A tyrosine on one strand of the target, an SH3b domain-containing protein from Cyanophyceae, lies against CDR-L3 of the starting antibody Fv. Alongside it, an arginine-rich surface meets CDR-H3.

Target sequence: MSDCNVRIVGRERGTRVNLRDGAGTEYSSPSYLLVGQYVNMLNNASGNRISREDSEGYTWYYVEYEPSATRGWLREDFIAPRCS

Starting Fv: VH: EVQLVESGAEVKKPGASVKVSCKASGYTFTDYEIHWVRQAPGQRLEWMGWISAKRGDTKYSQKFQDRVTITRDTSASTAYMELSSLRSEDTAIYYCARKEDYSSDGDYYEVDKGLDYWGQGTLVTVSS VL: QSALTQPASVSGSPGQSITISCTGTSSDVGLEGAVSWFQQHPGKAPKLMLYDNSKRPSGVSSRFSGSKSGNTASLTISGLQAEDEADYYCSSDNLDRQIVFGGGTKLTVL

Backbone model:
Amino acid sequence: MSDCNVRIVGRERGTRVNLRDGAGTEYSSPSYLLVGQYVNMLNNASGNRISREDSEGYTWYYVEYEPSATRGWLREDFIAPRCS
Amino acid sequence: EVQLVESGAEVKKPGASVKVSCKASGYTFTDYEIHWVRQAPGQRLEWMGWISAKRGDTKYSQKFQDRVTITRDTSASTAYMELSSLRSEDTAIYYCARKEDYSSDGDYYEVDKGLDYWGQGTLVTVSS
Amino acid sequence: QSALTQPASVSGSPGQSITISCTGTSSDVGLEGAVSWFQQHPGKAPKLMLYDNSKRPSGVSSRFSGSKSGNTASLTISGLQAEDEADYYCSSDNLDRQIVFGGGTKLTVL
Repeated sequence: MSDCNVRIVGRERGTRVNLRDGAGTEYSSPSYLLVGQYVNMLNNASGNRISREDSEGYTWYYVEYEPSATRGWLREDFIAPRCS
Repeated sequence: EVQLVESGAEVKKPGASVKVSCKASGYTFTDYEIHWVRQAPGQRLEWMGWISAKRGDTKYSQKFQDRVTITRDTSASTAYMELSSLRSEDTAIYYCARKEDYSSDGDYYEVDKGLDYWGQGTLVTVSS
Repeated sequence: QSALTQPASVSGSPGQSITISCTGTSSDVGLEGAVSWFQQHPGKAPKLMLYDNSKRPSGVSSRFSGSKSGNTASLTISGLQAEDEADYYCSSDNLDRQIVFGGGTKLTVL
């Protein structure tokens, strides 16, 4: 359906943000992304945003960094603005 | 003071395996990855892979992924690299080196300090 | 796979400045890659001289500086001294947390 391309946010452009293989800090971070890069927020087969809550109540989103086709989970506070 | 102390030199025949140990001290072992890098005589440094001391997950160089296994024992603050099906071209000095594991936090990080401390190196000689 | 490209050797006289280049792809040395530089004397383990393209560890002389432009990183040593004679390696830390080393550069101080 509609694409949702969002910017990774943080204190400074170029700061590294862990890209995790699950929703939560207990999951491995096989890759990272940089503040200022853009990612596509991925949807499930029903067209709904893929998301999960961690044990601290934060929402995580499944994203794709298109240049390398790398996928992983980012916590909501590193992503803005959201696609409604 | 930070130290990485590797096991002693090894002499192996082709087809055998070798397992090199890397004992860490002077820092919190579980805050770091342990990377393995080798150097054949007169050759360049060659990255083999790493292990997260905390989680035990690994990443391997594509060149070595079929023959290398990296493990660790957190109670002993020790990492291990095992290379199987040895060939003469595997004759090299094998180094361990640490890298801060920024993946253990949910927050982003500003600085990646790289491979800041290295073991003394372990010579593995493969000859028939 | 592909190594980062360094010149095989460079030379300079005491007191001069020299620069060692390290060239790769955008995924290795470009906007996403973090470059480290290592000094290695004969028979010794490598020593980290620069990390994150241009930052110095504690205890490393300010004579060592680094920069990155496009797909090329540079190590500059000013005020060249005899003790600087060694092999120098660059490495890239990419977004997939893999490391690739350059082929190494032998620095001779004449």

Every structure and outcome here is computed, with nothing measured in a laboratory. Numbering is sequential along each chain. Binder residues are marked VH or VL, and unmarked ones belong to the target. Each mutant is built on the best design so far, the incumbent, and compared with it.

## Mutant 1: VH 108

With Y to E at position 108 of VH, predicted engagement of the target intensifies. The tyrosine rested against F78. Glutamate keeps that contact, reaches G10 and V17, hydrogen bonds to T15 and the R11 backbone, and forms a salt bridge with R11. An acid appears to suit this basic, polar patch, and the mutant becomes the incumbent.

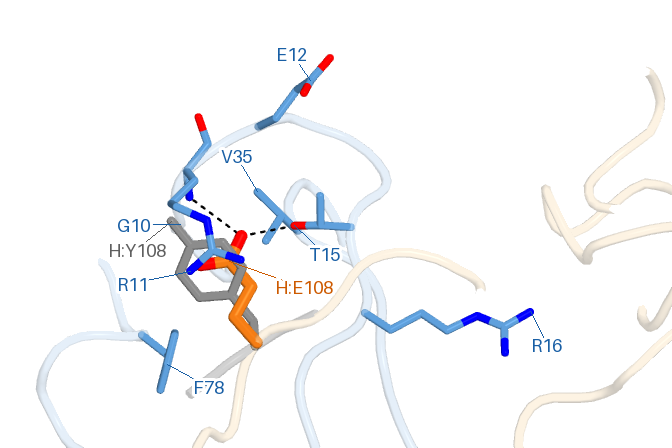
VH Y to E at position 108, old side chain gray and new orange, with target residues including R11, T15 and F78 in blue. Each close-up shows one of several predicted models, with close polar atoms joined by dashes; the description keeps to bonds found in a majority of the models.

## Mutant 2: VL 97

Introduced into VL, R to N at position 97 severely compromises predicted affinity. The arginine lies along S29 through Y32 and hydrogen bonds to N18, S29 and the S31 backbone. Asparagine is probably too short to span that stretch, though the mutant cannot be placed reliably. Arginine stays.

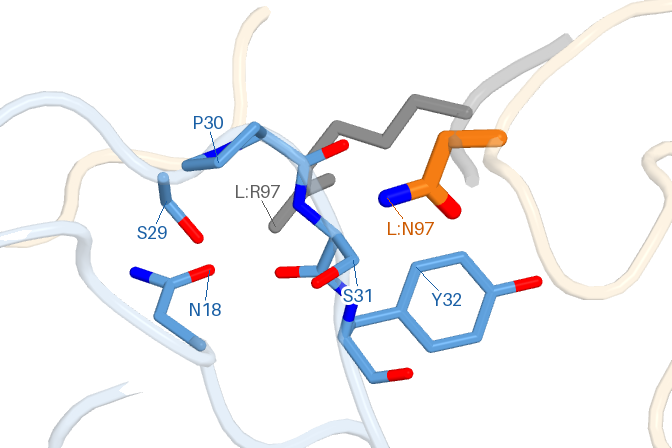
VL R to N at position 97, laid onto the earlier pose, with N18 and S29 through Y32.

## Mutant 3: VH 108 and 109, VL 95

With E to D at position 108 and Y to Q at position 109 of VH, plus L to Y at position 95 of VL, modelled binding is weaker. CDR-H3 changes partners: VH D108 pairs with R20 instead of R11, and VH Q109 leaves R16 for R11. VL Y95 adds contacts with L34 and Q37. No single mutation can be blamed, and none is kept.

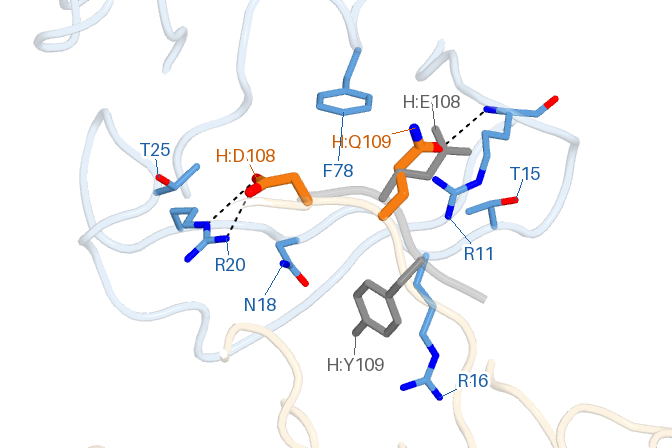
VH E to D at position 108 and Y to Q at position 109, with R11, R16, N18 and R20.

## Mutant 4: VL 31

For L to G at position 31 of VL, expected affinity is similar to the incumbent's. This CDR-L1 leucine only grazes L34, so there seems little to lose when glycine makes no lasting contact. The incumbent stands.

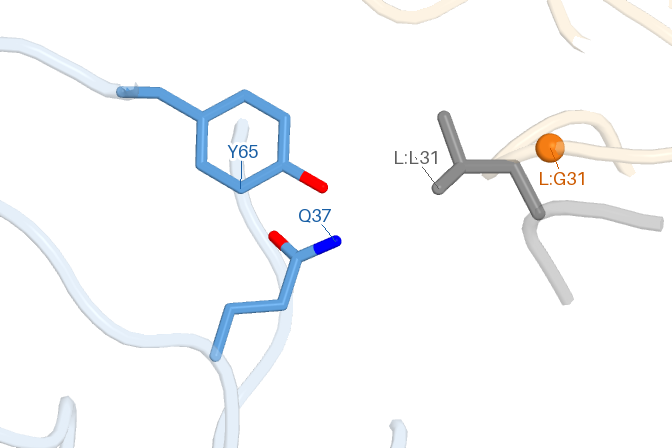
VL L to G at position 31, with Q37 and Y65.

## Mutant 5: VH 109

The form with Y to L at position 109 of VH is predicted to perform far worse. The tyrosine pairs its backbone with that of R16 and leans on the same residue. A flat ring may suit arginine better than a branched side chain does, but there is no dependable model of the mutant complex to confirm it. Tyrosine is retained.

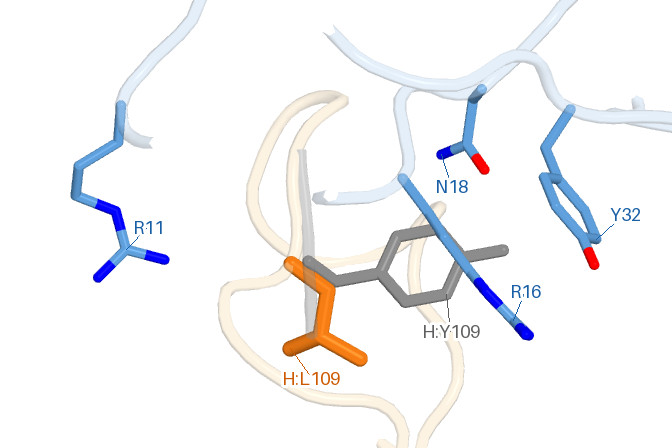
VH Y to L at position 109, with R11, R16, N18 and Y32.

## Mutant 6: VL 96

The mutation D to N at position 96 of VL is computed to enhance affinity. Aspartate only brushed P30, S31 and T70, whereas asparagine hydrogen bonds to T70. A neutral amide may sit more easily against these uncharged residues. Elsewhere, VH E110 gains a salt bridge with R11. This is the new incumbent.

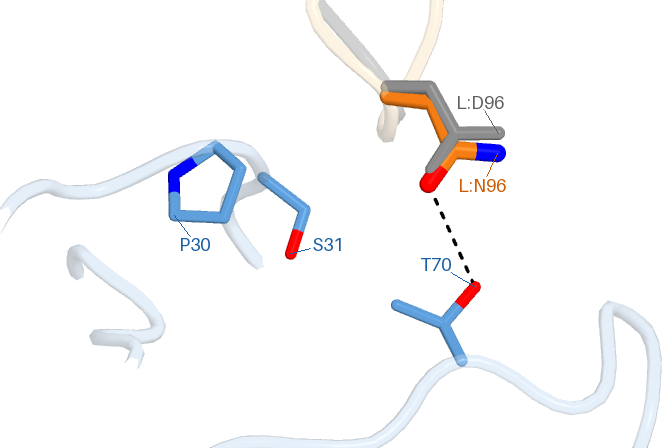
VL D to N at position 96, with P30, S31 and T70.

## Mutant 7: VL 95

Predicted engagement wanes sharply with L to D at position 95 of VL. Leucine nestles against Y32, L33 and Y65. Aspartate keeps the backbone bond to Y32 and finds hydrogen bonds to S68 and T70, but gives up the nonpolar packing. The new bonds apparently cannot repay the cost of a charge on this hydrophobic patch, and leucine stays.

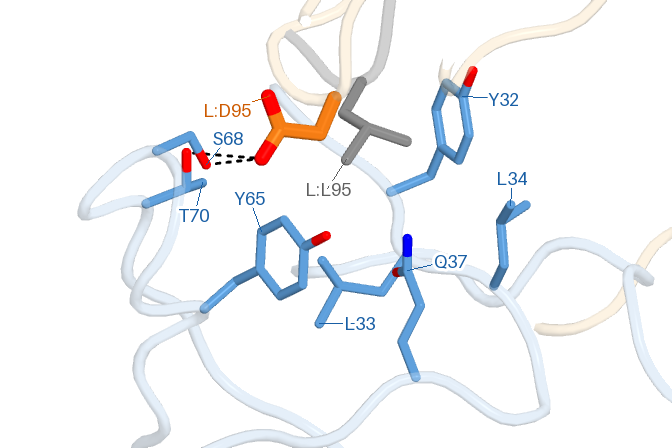
VL L to D at position 95, with Y32, Y65, S68 and T70.

## Mutant 8: VH 108

Introducing E to V at position 108 of VH compromises modelled affinity. The pose shifts, and valine still touches F78 and bonds through its backbone to N18, but the links to R11 and T15 disappear. Nonpolar contact seems a poor substitute for those polar links, so glutamate remains.

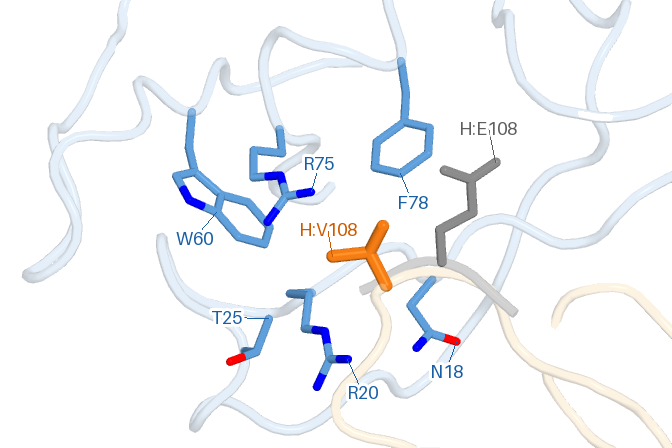
VH E to V at position 108, the old binder laid onto the new pose, with N18, R20 and F78.

## Mutant 9: VH 109

With Y to A at position 109 of VH, predicted binding is weaker than the incumbent's. The backbone pairing with R16 survives while the packing against it goes, suggesting that the ring itself contributes. The contacts do not explain why alanine costs less than leucine. The mutation is dropped.

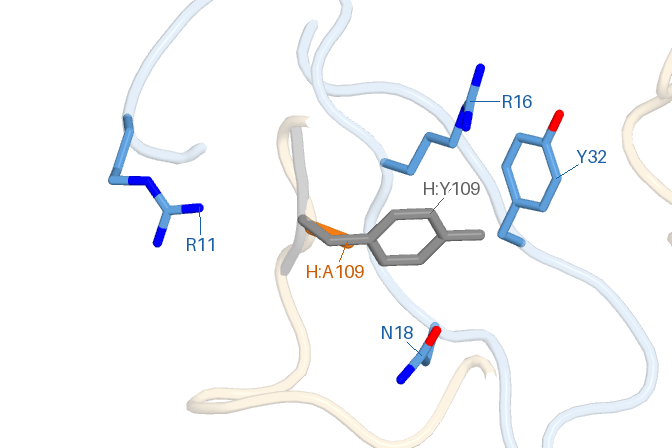
VH Y to A at position 109, with R11, R16, N18 and Y32.

## Mutant 10: VL 52

For D to E at position 52 of VL, computed affinity is lower. The CDR-L2 aspartate forms a salt bridge with R16, while glutamate holds no stable contact. Since the charge is unchanged, the extra methylene probably misplaces the carboxylate. Aspartate stays.

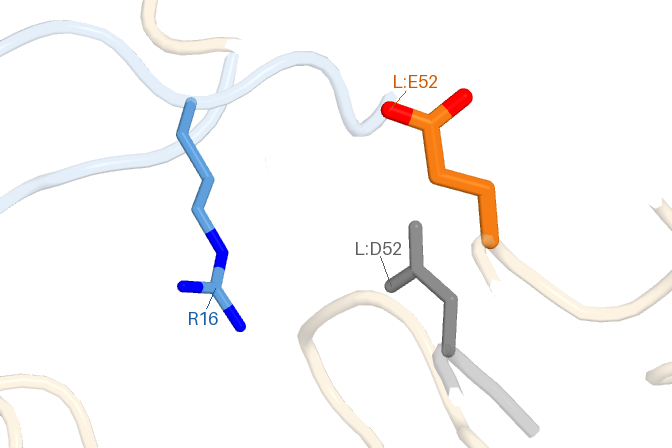
VL D to E at position 52, with R16.

## Mutant 11: VL 95

The form with L to G at position 95 of VL is expected to perform worse. Glycine preserves the backbone bond to Y32 but has no side chain to cover Y32, L33 and Y65. The loss is milder than with aspartate, consistent with an empty patch costing less than a misplaced charge. Leucine is kept.

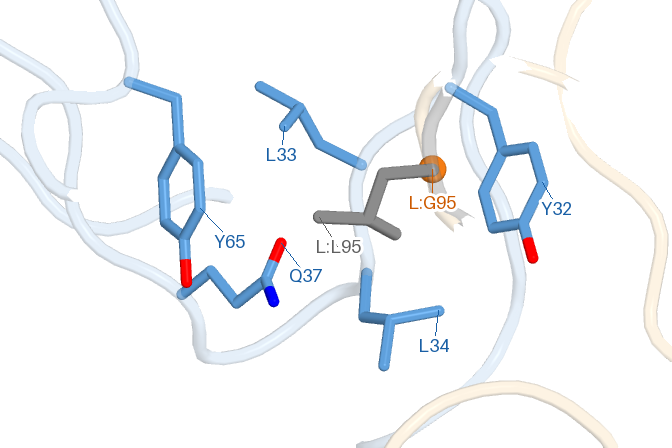
VL L to G at position 95, with Y32, L33 and Y65.

## Mutant 12: VH 102

The mutation Y to F at position 102 of VH is predicted to lower affinity. Tyrosine's backbone hydrogen bond to N18 gives way to a glancing contact, and VL R97 loosens at S29 and S31. Why removing a side-chain hydroxyl disturbs a backbone bond is unclear from the contacts. The incumbent holds.

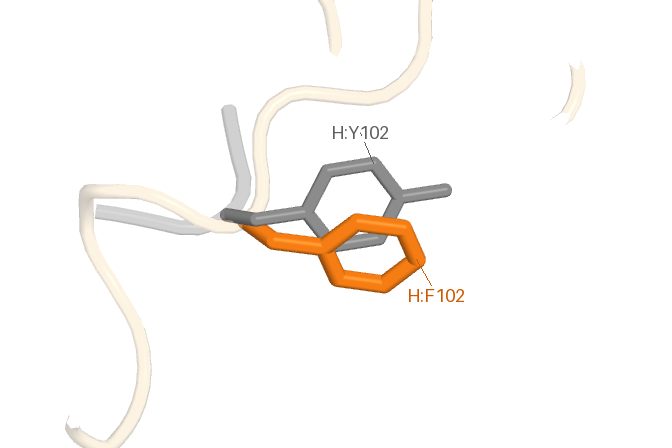
VH Y to F at position 102, with no target residue near enough to draw.

## Mutant 13: VL 93

Modelled engagement wanes with D to Y at position 93 of VL. In the incumbent, aspartate hardly reaches Y32, whereas tyrosine presses against it and bonds to it through the backbone. These added contacts leave the decline unexplained, a reminder that more contact need not mean a better design. The mutant is set aside.

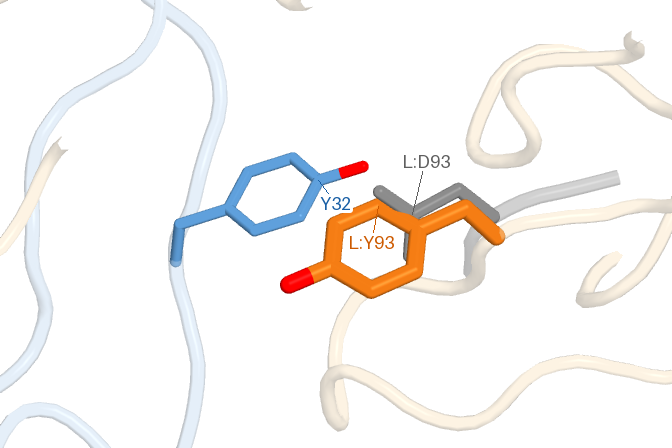
VL D to Y at position 93, with Y32.

## Mutant 14: VH 102, 108 and 109

Introduced together into VH, Y to K at position 102, E to I at position 108 and Y to M at position 109 greatly compromise predicted affinity. No trustworthy pose emerges. The mutant removes the acid paired with R11 and the ring beside R16, and adds positive charge near a basic surface. Any of these could contribute, and all are discarded.

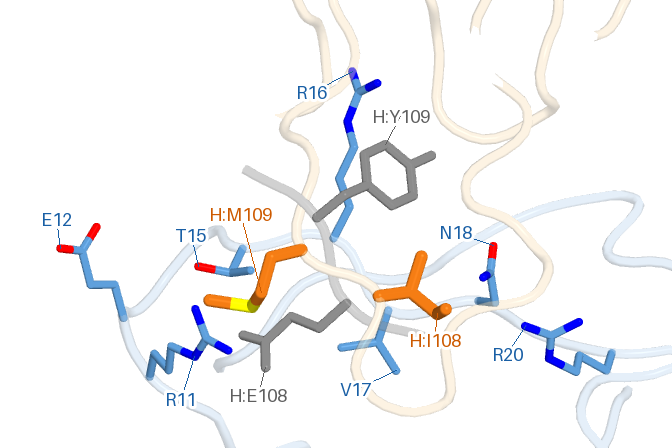
VH E to I at position 108 and Y to M at position 109, with R11, T15 and R16.

## Mutant 15: VH 107

With D to Q at position 107 of VH, predicted binding is far stronger. Glutamine keeps aspartate's backbone pairing with N18 and its contact with F78, and trades the R20 salt bridge for a hydrogen bond. It also reaches V17 and W60 and bonds its side chain to the N18 backbone. Greater reach and an amide that can donate hydrogen bonds seem to outweigh the lost charge. It becomes the incumbent.

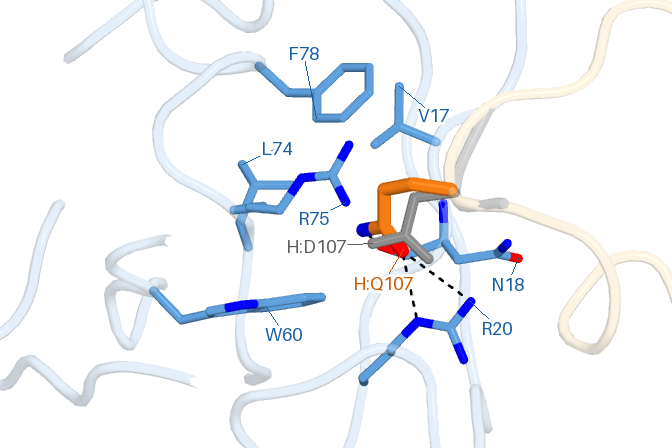
VH D to Q at position 107, with V17, N18, R20, W60 and F78.

## Mutant 16: VL 97

For R to L at position 97 of VL, expected affinity is much lower. The complex cannot be modelled with confidence, but leucine's side chain has no means of replacing arginine's hydrogen bonds to N18, S29 and S31. Taken with asparagine, this suggests a need for both length and polarity. Arginine remains.

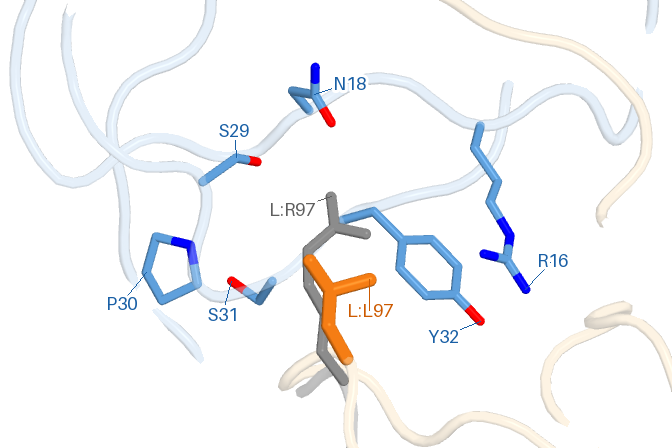
VL R to L at position 97, with N18 and S29 through Y32.

## Mutant 17: VH 111

The form with V to T at position 111 of VH is predicted to perform on a par with the incumbent. These similarly shaped residues both merely skim R16, and the added hydroxyl finds no target partner. The mutation is not carried forward.

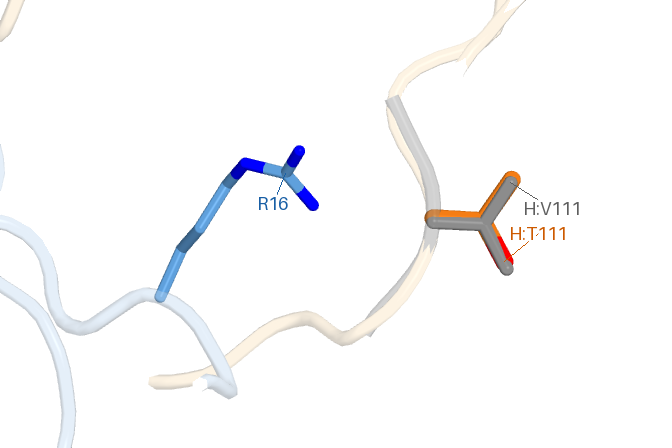
VH V to T at position 111, with R16.

## Mutant 18: VH 104, VL 93 and 95

Combining S to I at position 104 of VH with D to E at position 93 and L to F at position 95 of VL is computed to enhance affinity. Where leucine met Y32 and Y65, VL F95 also covers L33, L34, Q37 and T70. VL E93 bonds through its backbone to Y32, while VH 104 has no persistent contact before or after. VL R97 loses its hydrogen bonds to N18 and S29. Broader aromatic packing plausibly explains the gain, but no mutant isolates it. All the mutations are kept.

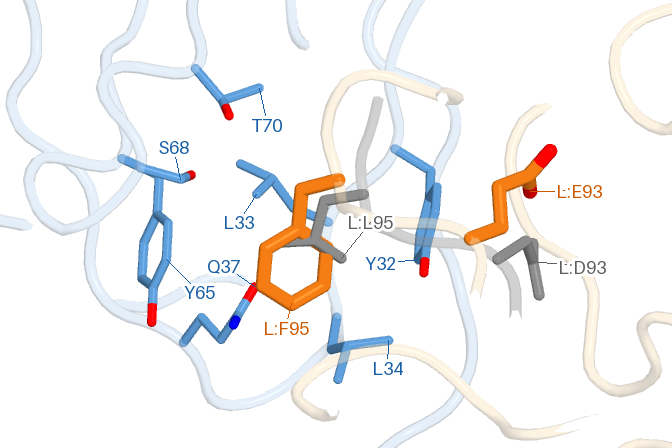
VL L to F at position 95 and D to E at position 93, with Y32, L33, L34, Q37, Y65 and T70.

## What the predictions favor

Mutant 18 is the best design overall, with a confidently modelled interface and far better predicted binding than the start. It carries VH I104, Q107 and E108, and VL E93, F95 and N96.

Final Fv: VH: EVQLVESGAEVKKPGASVKVSCKASGYTFTDYEIHWVRQAPGQRLEWMGWISAKRGDTKYSQKFQDRVTITRDTSASTAYMELSSLRSEDTAIYYCARKEDYSIDGQEYEVDKGLDYWGQGTLVTVSS VL: QSALTQPASVSGSPGQSITISCTGTSSDVGLEGAVSWFQQHPGKAPKLMLYDNSKRPSGVSSRFSGSKSGNTASLTISGLQAEDEADYYCSSENFNRQIVFGGGTKLTVL

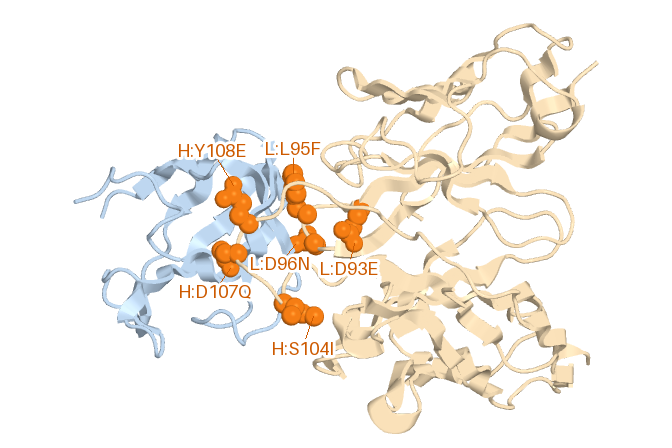
The whole final complex, target pale blue and binder pale orange, with side chains that differ from the start as orange spheres.

In CDR-H3, the predictions favor a long neutral amide at VH 107 reaching N18, R20 and W60, a glutamate at VH 108 for R11 and T15, and tyrosines at VH 109, against R16, and at VH 102. In VL, they favor a short acid at 52 for R16, a sizeable hydrophobic side chain at 95 over Y32 and Y65, an amide at 96 for T70, and arginine at 97 along P30 to Y32. The peripheral positions VL 31 and VH 111 tolerate the changes tried.

The predictions argue against an acid or glycine at VL 95, tyrosine at VL 93, and shorter side chains at VL 97, VH 108 or VH 109. They also caution against matching this target's arginines by charge alone: an acid appears to help when its length fits, and a neutral residue with better reach can surpass one.